Designing a minibinder against bacterial acylphosphatase

Target, a bacterial acylphosphatase: MIELRATITGKVQGVRFRDYVQASASELGLFGYVKNQSDGSVFVLAQGEPEVLKSLVEYLHEGSSLSQVEGVAVEWGTASVTYDDFSLLQ

Starting binder: MLRVFIEFKKKDVRENEGKLGELILSKGAFVLFIFKKKEERALIIVSLPKIKTEERAQEFKRELVVEMREIIEEFKRQ

Computed backbone of the complex, before any changes:
């Protein structure tokens, strides 16, 4: 199982970006979580098939309607711990 | 751990990200794709846990770039 770890930078906190990611990942049937980071970025961990994960990455580039995405960093790897839902973390 | 740095146009990488990621993982490496709004090119950082010399890392990079370009060009022919 492939695991994707993404860091999204820009105007991405306080704009319902985490809600947007959770909804997108759930629609795609992906598992993992999304959270805000102390440096103002958003972190996403998602697990699934490569082509489905690529679709999530495209949603990350688009962002929520009020967001302004300035950068996306995406690490691809293999899962060591599996998730069974997609959580919005604080 | 040794790392190599590769650049392609953002559009080419985004369109093929899944296949590029899968290719790199299959070679026992891991990959970070960095996309910045104001940059035309994506930065691709490939970490090489099994390669211990810079010479072998550059050899790996040369071969990987060829395969990555092949994936990108195949997509463009569709």
């Amino acid at each position: 199982m492939i695991e994707l770890r993404a860091t999204i930078t820009g105007k991405v906190q306080g704009v319902r970006f985490r809600d947007y990611v959770q909804a997108s990942a759930s629609e795609l049937g992906l598992f993992g979580y999304v959270k805000n980071q102390s440096d103002g970025s958003v972190f996403v961990l998602a697990q699934g098939e490569p082509e489905v994960l690529k679709s999530l990455v495209e949603y990350l580039h688009e962002g929520s309607s009020l967001s302004q995405v300035e950068g996306v960093a995406v690490e691809w790897g293999t899962a060591s711990v599996t998730y069974d839902d997609f959580s919005l973390l604080q | 751990m040794l790392r190599v740095f590769i650049e392609f146009k953002k559009k080419d990488v985004r369109e093929n990200e899944g296949k590029l990621g899968e290719l790199i993982l299959s070679k026992g490496a891991f990959v970070l794709f960095i996309f910045k709004k104001k940059e035309e090119r994506a930065l691709i950082i490939v970490s090489l846990p099994k390669i211990k010399t810079e010479e072998r890392a550059q050899e790996f990079k040369r071969e990987l770039v060829v395969e990555m370009r092949e994936i990108i060009e195949e997509f463009k022919r569709q």

All structures and effects on binding below are computed, not measured, and reflect how a predictive model judges the interface.

Round 1. Q: What do L32K and F35I do to the starting binder, the first incumbent? A: Together they are predicted to be harmful. Both sit in the binder's second strand, which pairs with a target strand. Leu32 lies against target Ala73, Val74 and Glu75, whereas Lys32 keeps only Glu75. Ile35 retains Phe35's contact with target His61 and its backbone hydrogen bond to Val72, but stops packing against Val72 and Val74. Although binder Ile34 picks up target Ala73, lost nonpolar contact is a plausible cause. The incumbent stays.

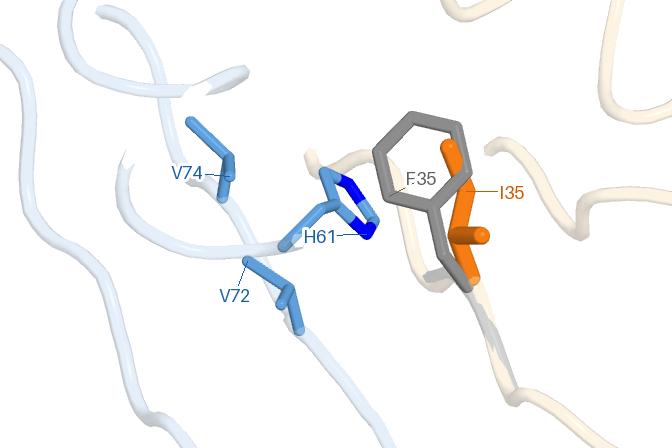
F35I beside target His61, Val72 and Val74, with the old side chain gray, the new one orange and target residues blue. The close-ups each come from a single predicted structure, whose polar contacts are dashed; a bond that most other predictions lack is treated as absent in the text.

Round 2. Q: How does L25F, in the binder's first helix, fare? A: It is expected to reduce affinity sharply. Leu25 rests against target Trp76 and Gly77, while Phe25 leaves both for Thr78. Binder Ile34 again meets target Ala73. The rigid ring probably cannot fit where leucine does, and the change is dropped.

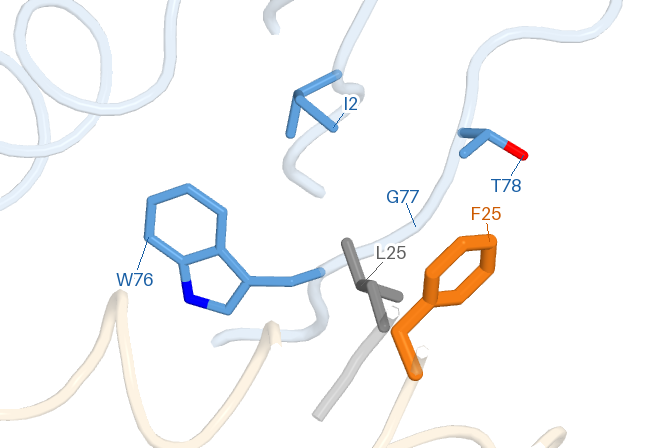
L25F with target Trp76, Gly77 and Thr78.

Round 3. Q: What about L25Y at the same position? A: This variant is predicted to bind far more weakly than the incumbent. Tyr25 also trades target Trp76 and Gly77 for Thr78, to which it adds a hydrogen bond. Neither that bond nor new contacts from binder Glu17 and Phe33 to target Val74 make up the difference, which again suggests that an aromatic ring is too bulky here.

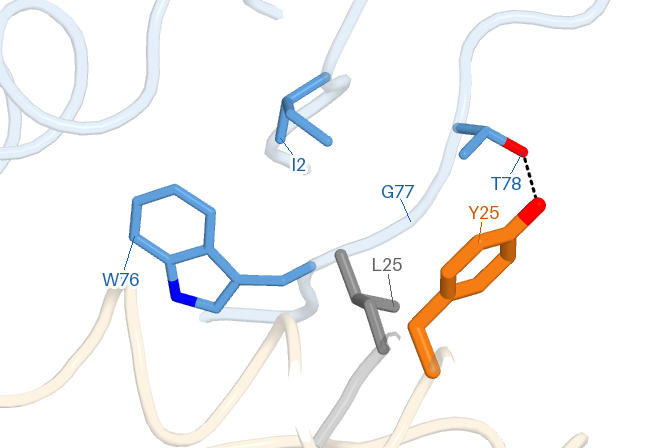
L25Y with target Trp76, Gly77 and Thr78.

Round 4. Q: What is the effect of L25M? A: It is predicted to be harmful, though less so than the rings. Met25 keeps leucine's contacts with target Trp76 and Gly77, and binder Arg14 gains a backbone hydrogen bond to target Lys54. The contacts do not explain the loss, although a more flexible side chain may cost more to hold still. Leu25 stays.

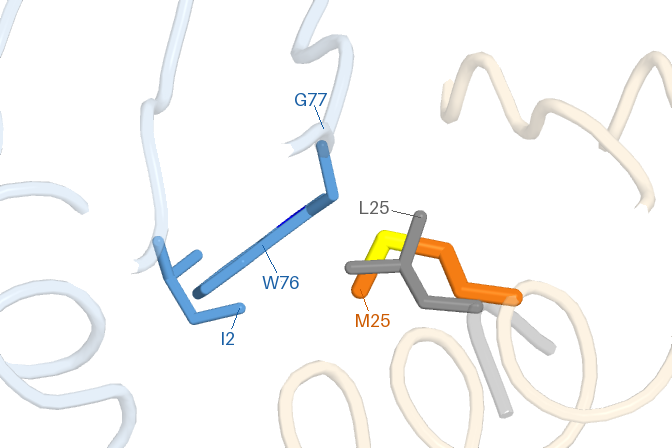
L25M near target Ile2, Trp76 and Gly77.

Round 5. Q: What happens when V13A is combined with L32K? A: Weaker binding is predicted, and neither change is adopted. Position 13, in the binder's first helix, makes no lasting contact with the target as either valine or alanine. Lys32 again gives up target Ala73 and Val74 and keeps Glu75. That loss echoes round 1, but an effect of Ala13 on the binder's own fold cannot be excluded.

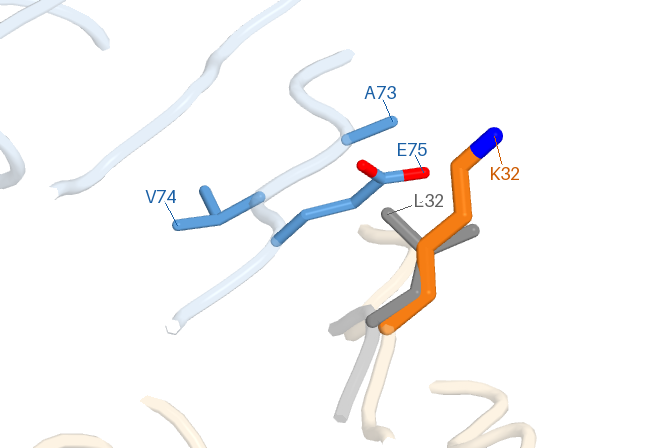
L32K beside target Ala73, Val74 and Glu75.

Round 6. Q: How does the binder respond to L32Y alone? A: A large drop in affinity is expected. Where Leu32 lies across target Ala73, Val74 and Glu75, the tyrosine variant cannot be placed reliably on the target, so its contacts are unknown. A large ring may crowd the paired strands. The starting binder is still the incumbent.

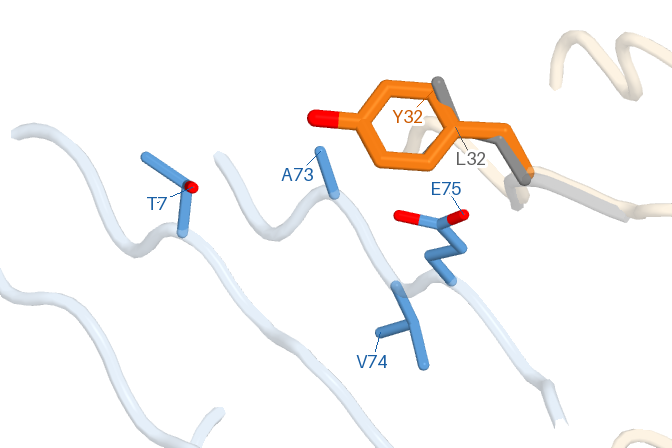
L32Y with target Thr7, Ala73, Val74 and Glu75.

Round 7. Q: What does G18W do in the binder's first helix? A: It is expected to enhance affinity greatly. Gly18, lacking a side chain, only grazes target Pro50, Lys54 and Trp76. Trp18 presses against target Ile2, Pro50 and Trp76, so its broad ring probably covers a nonpolar patch that glycine leaves open. Binder Arg14 also gains a backbone hydrogen bond to target Lys54. Some contacts go: binder Leu25 leaves target Gly77, binder Phe35 stops packing against target Val72, and binder Val31 loses its backbone bond to target Trp76. This variant becomes the incumbent.

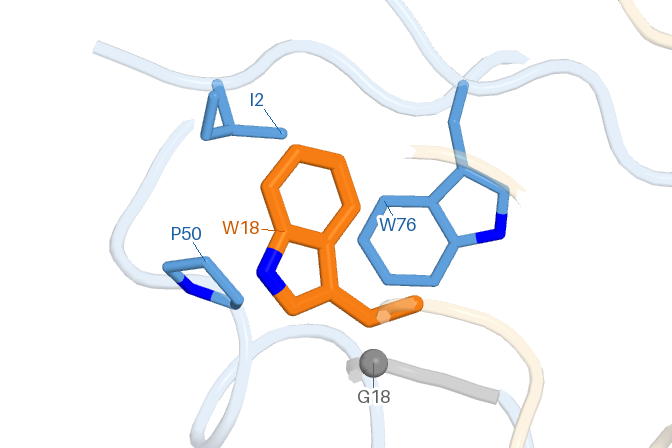
G18W among target Ile2, Pro50 and Trp76.

Round 8. Q: What follows from R14Q and E17V in the same helix? A: The pair is predicted to be very harmful and is discarded. In the incumbent, Arg14 forms a salt bridge with target Glu58, leans on His61 and bonds to Lys54, while binder Glu17 touches and hydrogen-bonds to target Trp76. No dependable arrangement emerges for the variant. Glutamine lacks the charge for a salt bridge and valine's side chain cannot hydrogen-bond, so either change could be responsible.

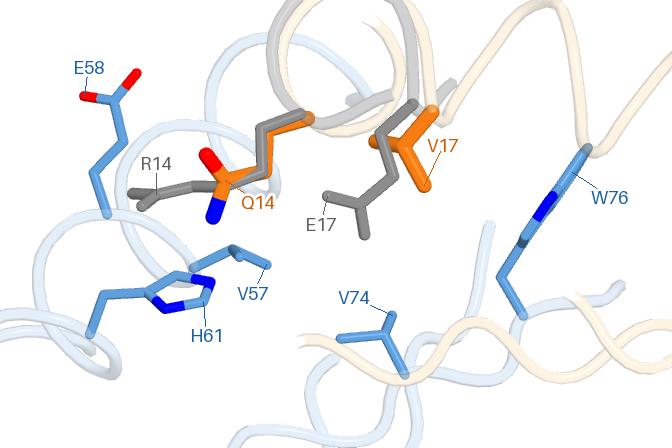
R14Q and E17V with target Val57, Glu58, His61 and Trp76.

Round 9. Q: How does E17L compare with the incumbent? A: It is predicted to bind more weakly. Leu17 packs against target Val57 and Trp76 but lacks glutamate's hydrogen bond to Trp76, and binder Arg14 loses its bond to target Lys54. The polar interaction appears to be worth more than the added nonpolar contact, and Glu17 is retained.

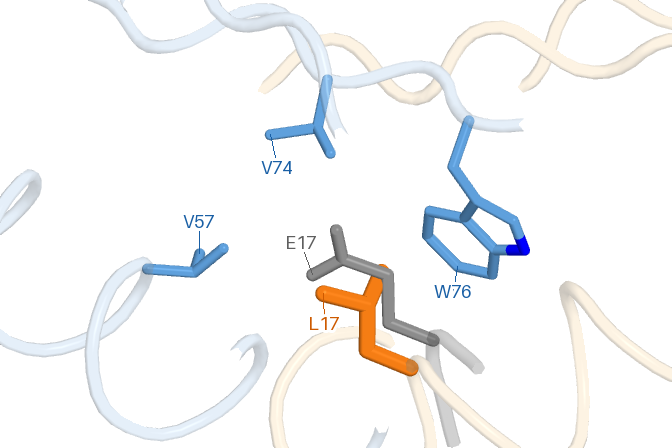
E17L near target Val57, Val74 and Trp76.

Round 10. Q: What does F35E do in the binder's second strand? A: It is expected to reduce affinity substantially. Glu35 keeps the backbone bond to target Val72 and the contact with His61, even adding a hydrogen bond to the latter, but loses Val74. Binder Arg14 gains packing against target Glu58 and loses its bond to Lys54. Putting a charge where a ring covers nonpolar surface probably costs more than the new bond returns. Phe35 stays.

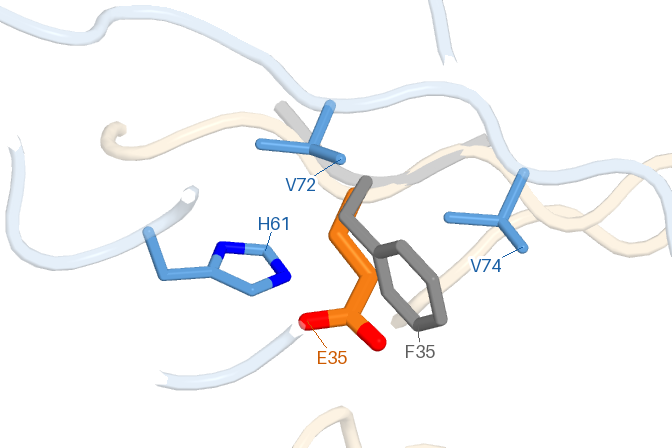
F35E beside target His61, Val72 and Val74.

Round 11. Q: What is the result of W18P? A: The change is predicted to be harmful. Pro18 still meets target Pro50 and Trp76 and adds Lys54, but no longer reaches Ile2. Binder Phe35 regains its packing against target Val72. Proline covers less surface than tryptophan and can strain a helix, either of which could account for the result. The incumbent keeps Trp18.

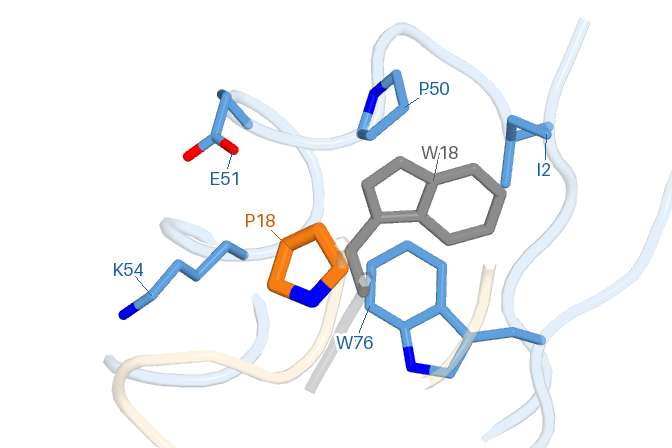
W18P with target Ile2, Pro50, Lys54 and Trp76.

Round 12. Q: How do V31L and F33W, both in the second strand, fare together? A: Much weaker binding is predicted, so both are set aside. Binder Val31 only brushes target Val74, Glu75 and Trp76, whereas binder Phe33 pairs its backbone with target Val74 and packs against Trp76. The variant's position on the target is uncertain. Both side chains grow, making crowding plausible, but their effects cannot be separated.

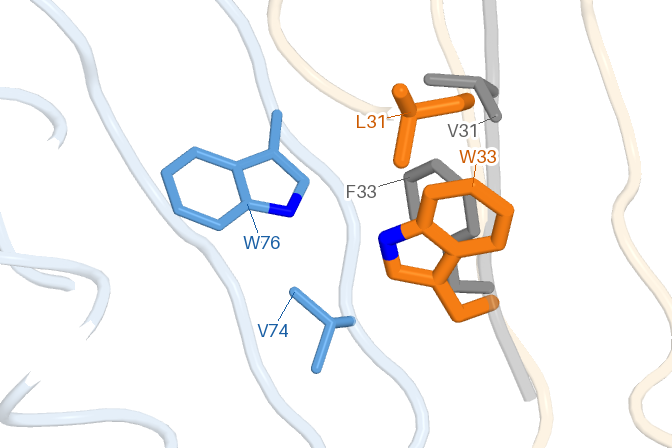
V31L and F33W next to target Val74 and Trp76.

Round 13. Q: What happens with E15N and K37R? A: They are expected to lower affinity steeply. Binder Glu15, in the first helix, scarcely reaches target Lys54. Binder Lys37, in a loop, lies against target Glu70 and shares a backbone hydrogen bond with it. The variant yields no trustworthy complex, and the old contacts do not explain so large an effect. The incumbent holds.

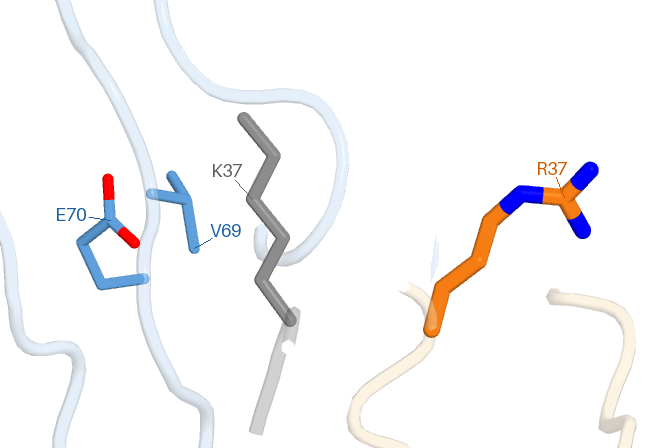
K37R near target Val69 and Glu70, with the variant overlaid on the incumbent's pose.

Round 14. Q: What do R14E and L32P do? A: This combination is predicted to be severely harmful and is not kept. Its contacts cannot be assigned with confidence, but chemistry offers two possible causes. Glu14 puts a negative charge where binder Arg14 pairs with target Glu58. Pro32 replaces the leucine lying over target Ala73, Val74 and Glu75 with a residue that tends to distort strands.

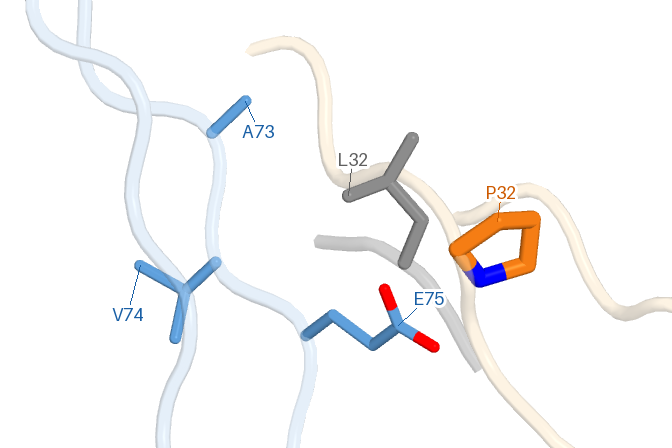
L32P beside target Ala73, Val74 and Glu75, with the variant superimposed on the incumbent's pose.

Round 15. Q: How does F33W fare alongside V31K? A: The variant is predicted to bind far more weakly and is rejected. It has no well-defined placement to compare with binder Phe33's contacts at target Val74 and Trp76. Sharing F33W with round 12 casts suspicion on the larger ring, though both rounds also replace the lightly engaged binder Val31.

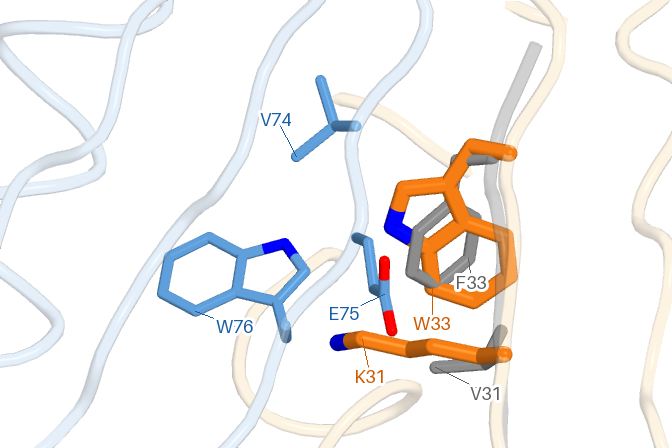
V31K and F33W with target Val74, Glu75 and Trp76, shown in the incumbent's pose.

Round 16. Q: What about V31H with F33I? A: A large loss of affinity is expected, and the incumbent remains. Once more, where the variant sits is unclear. Isoleucine suits strands but lacks the flat ring that binder Phe33 offers target Trp76. The more polar His31 could also disturb the binder, so neither change takes the blame alone.

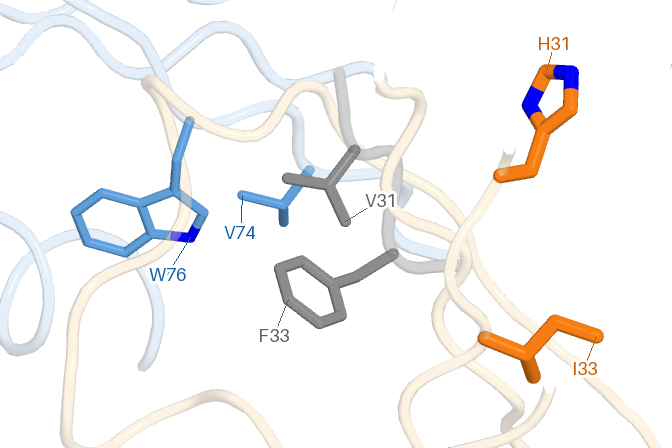
V31H and F33I near target Val74 and Trp76, with the variant placed in the incumbent's pose.

Round 17. Q: What is the effect of K37A in the binder's loop? A: It is predicted to be harmless, leaving binding about the same. Like lysine, Ala37 touches target Glu70 and forms the backbone hydrogen bond with it. This suggests that the main chain does the work and the long, charged side chain is dispensable. With no clear gain, the incumbent keeps Lys37.

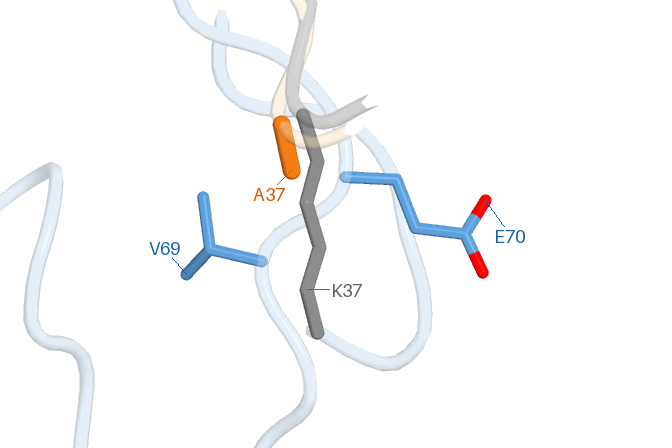
K37A beside target Val69 and Glu70.

Round 18. Q: What happens when G21A is combined with L32K? A: The variant is predicted to bind more tightly. Gly21, in the binder's first helix, has no persistent target contact, whereas Ala21 sets its methyl group against target Trp76. Alanine also generally steadies helices. Lys32 gives up leucine's packing and only skims target Val74 and Glu75. Since L32K appears in two variants with weaker predicted binding, G21A is the likelier source of the gain, though neither is tested alone. Both changes pass into the new incumbent.

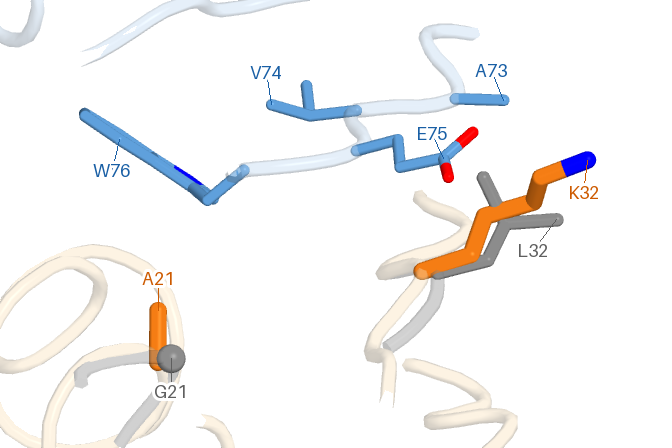
G21A and L32K with target Ala73, Val74, Glu75 and Trp76.

Round 19. Q: What does F33R do in the second strand? A: It is expected to reduce affinity heavily. Binder Phe33 bonds to target Val74 through its backbone and lies against Trp76, while the arginine variant finds no reliable position on the target. Made alone, this change shows that the predictions depend on this side chain, probably because a flexible, charged group is a poor substitute for a nonpolar ring. Phe33 stays.

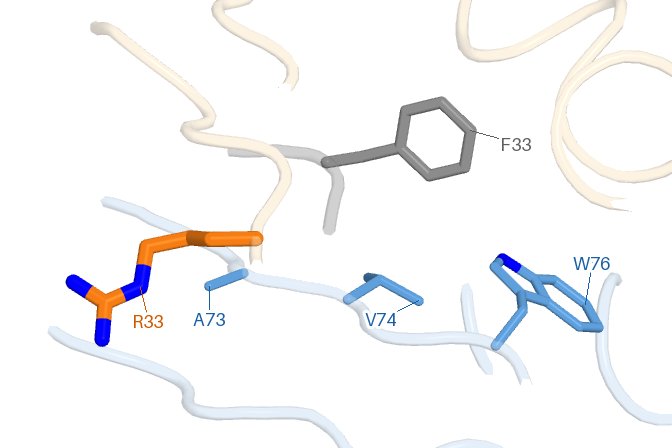
F33R near target Ala73, Val74 and Trp76, with the variant overlaid on the incumbent's pose.

The best design overall is the incumbent from round 18, carrying G18W, G21A and L32K. Its interface is modelled with confidence, and it is predicted to bind far more tightly than the starting binder.

Final binder: MLRVFIEFKKKDVRENEWKLAELILSKGAFVKFIFKKKEERALIIVSLPKIKTEERAQEFKRELVVEMREIIEEFKRQ

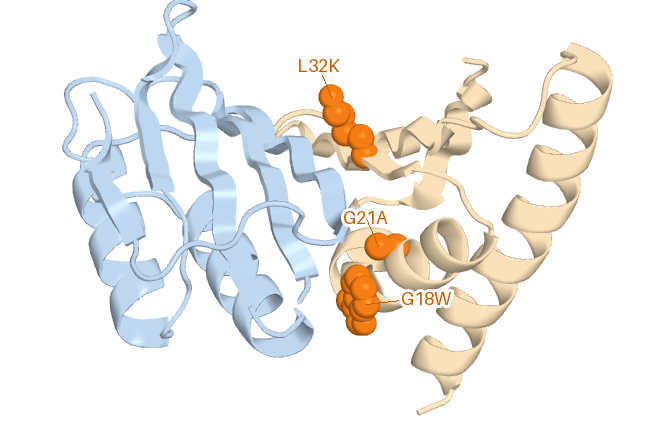
The whole final complex, with the target pale blue, the binder pale orange and the side chains that differ from the start as orange spheres.

What does this target want from a binder? The predictions favor a strand paired along the target's own, with backbone hydrogen bonds from binder positions 33, 35 and 37 to target Val74, Val72 and Glu70 respectively. Phenylalanine is preferred at 33, against target Trp76, and at 35, against target His61. Loop position 37 accepts lysine or alanine.

They also favor a helix that gathers side chains around target Trp76. The clearest gain comes from tryptophan at binder position 18, which also reaches target Ile2 and Pro50. Leucine suits position 25, and alanine probably helps at 21. Among polar contacts, the predictions support binder Glu17 hydrogen-bonding to target Trp76 and binder Arg14 pairing with target Glu58, although Arg14 is never changed alone.

The predictions argue against aromatic rings or methionine at binder position 25, tyrosine at 32, proline at 18, leucine at 17, arginine at 33 and glutamate at 35. Paired changes also cast doubt on proline at 32, tryptophan or isoleucine at 33, and removing the positive charge at 14. At both 25 and 35, a new hydrogen bond does not appear to repay the nonpolar packing it displaces.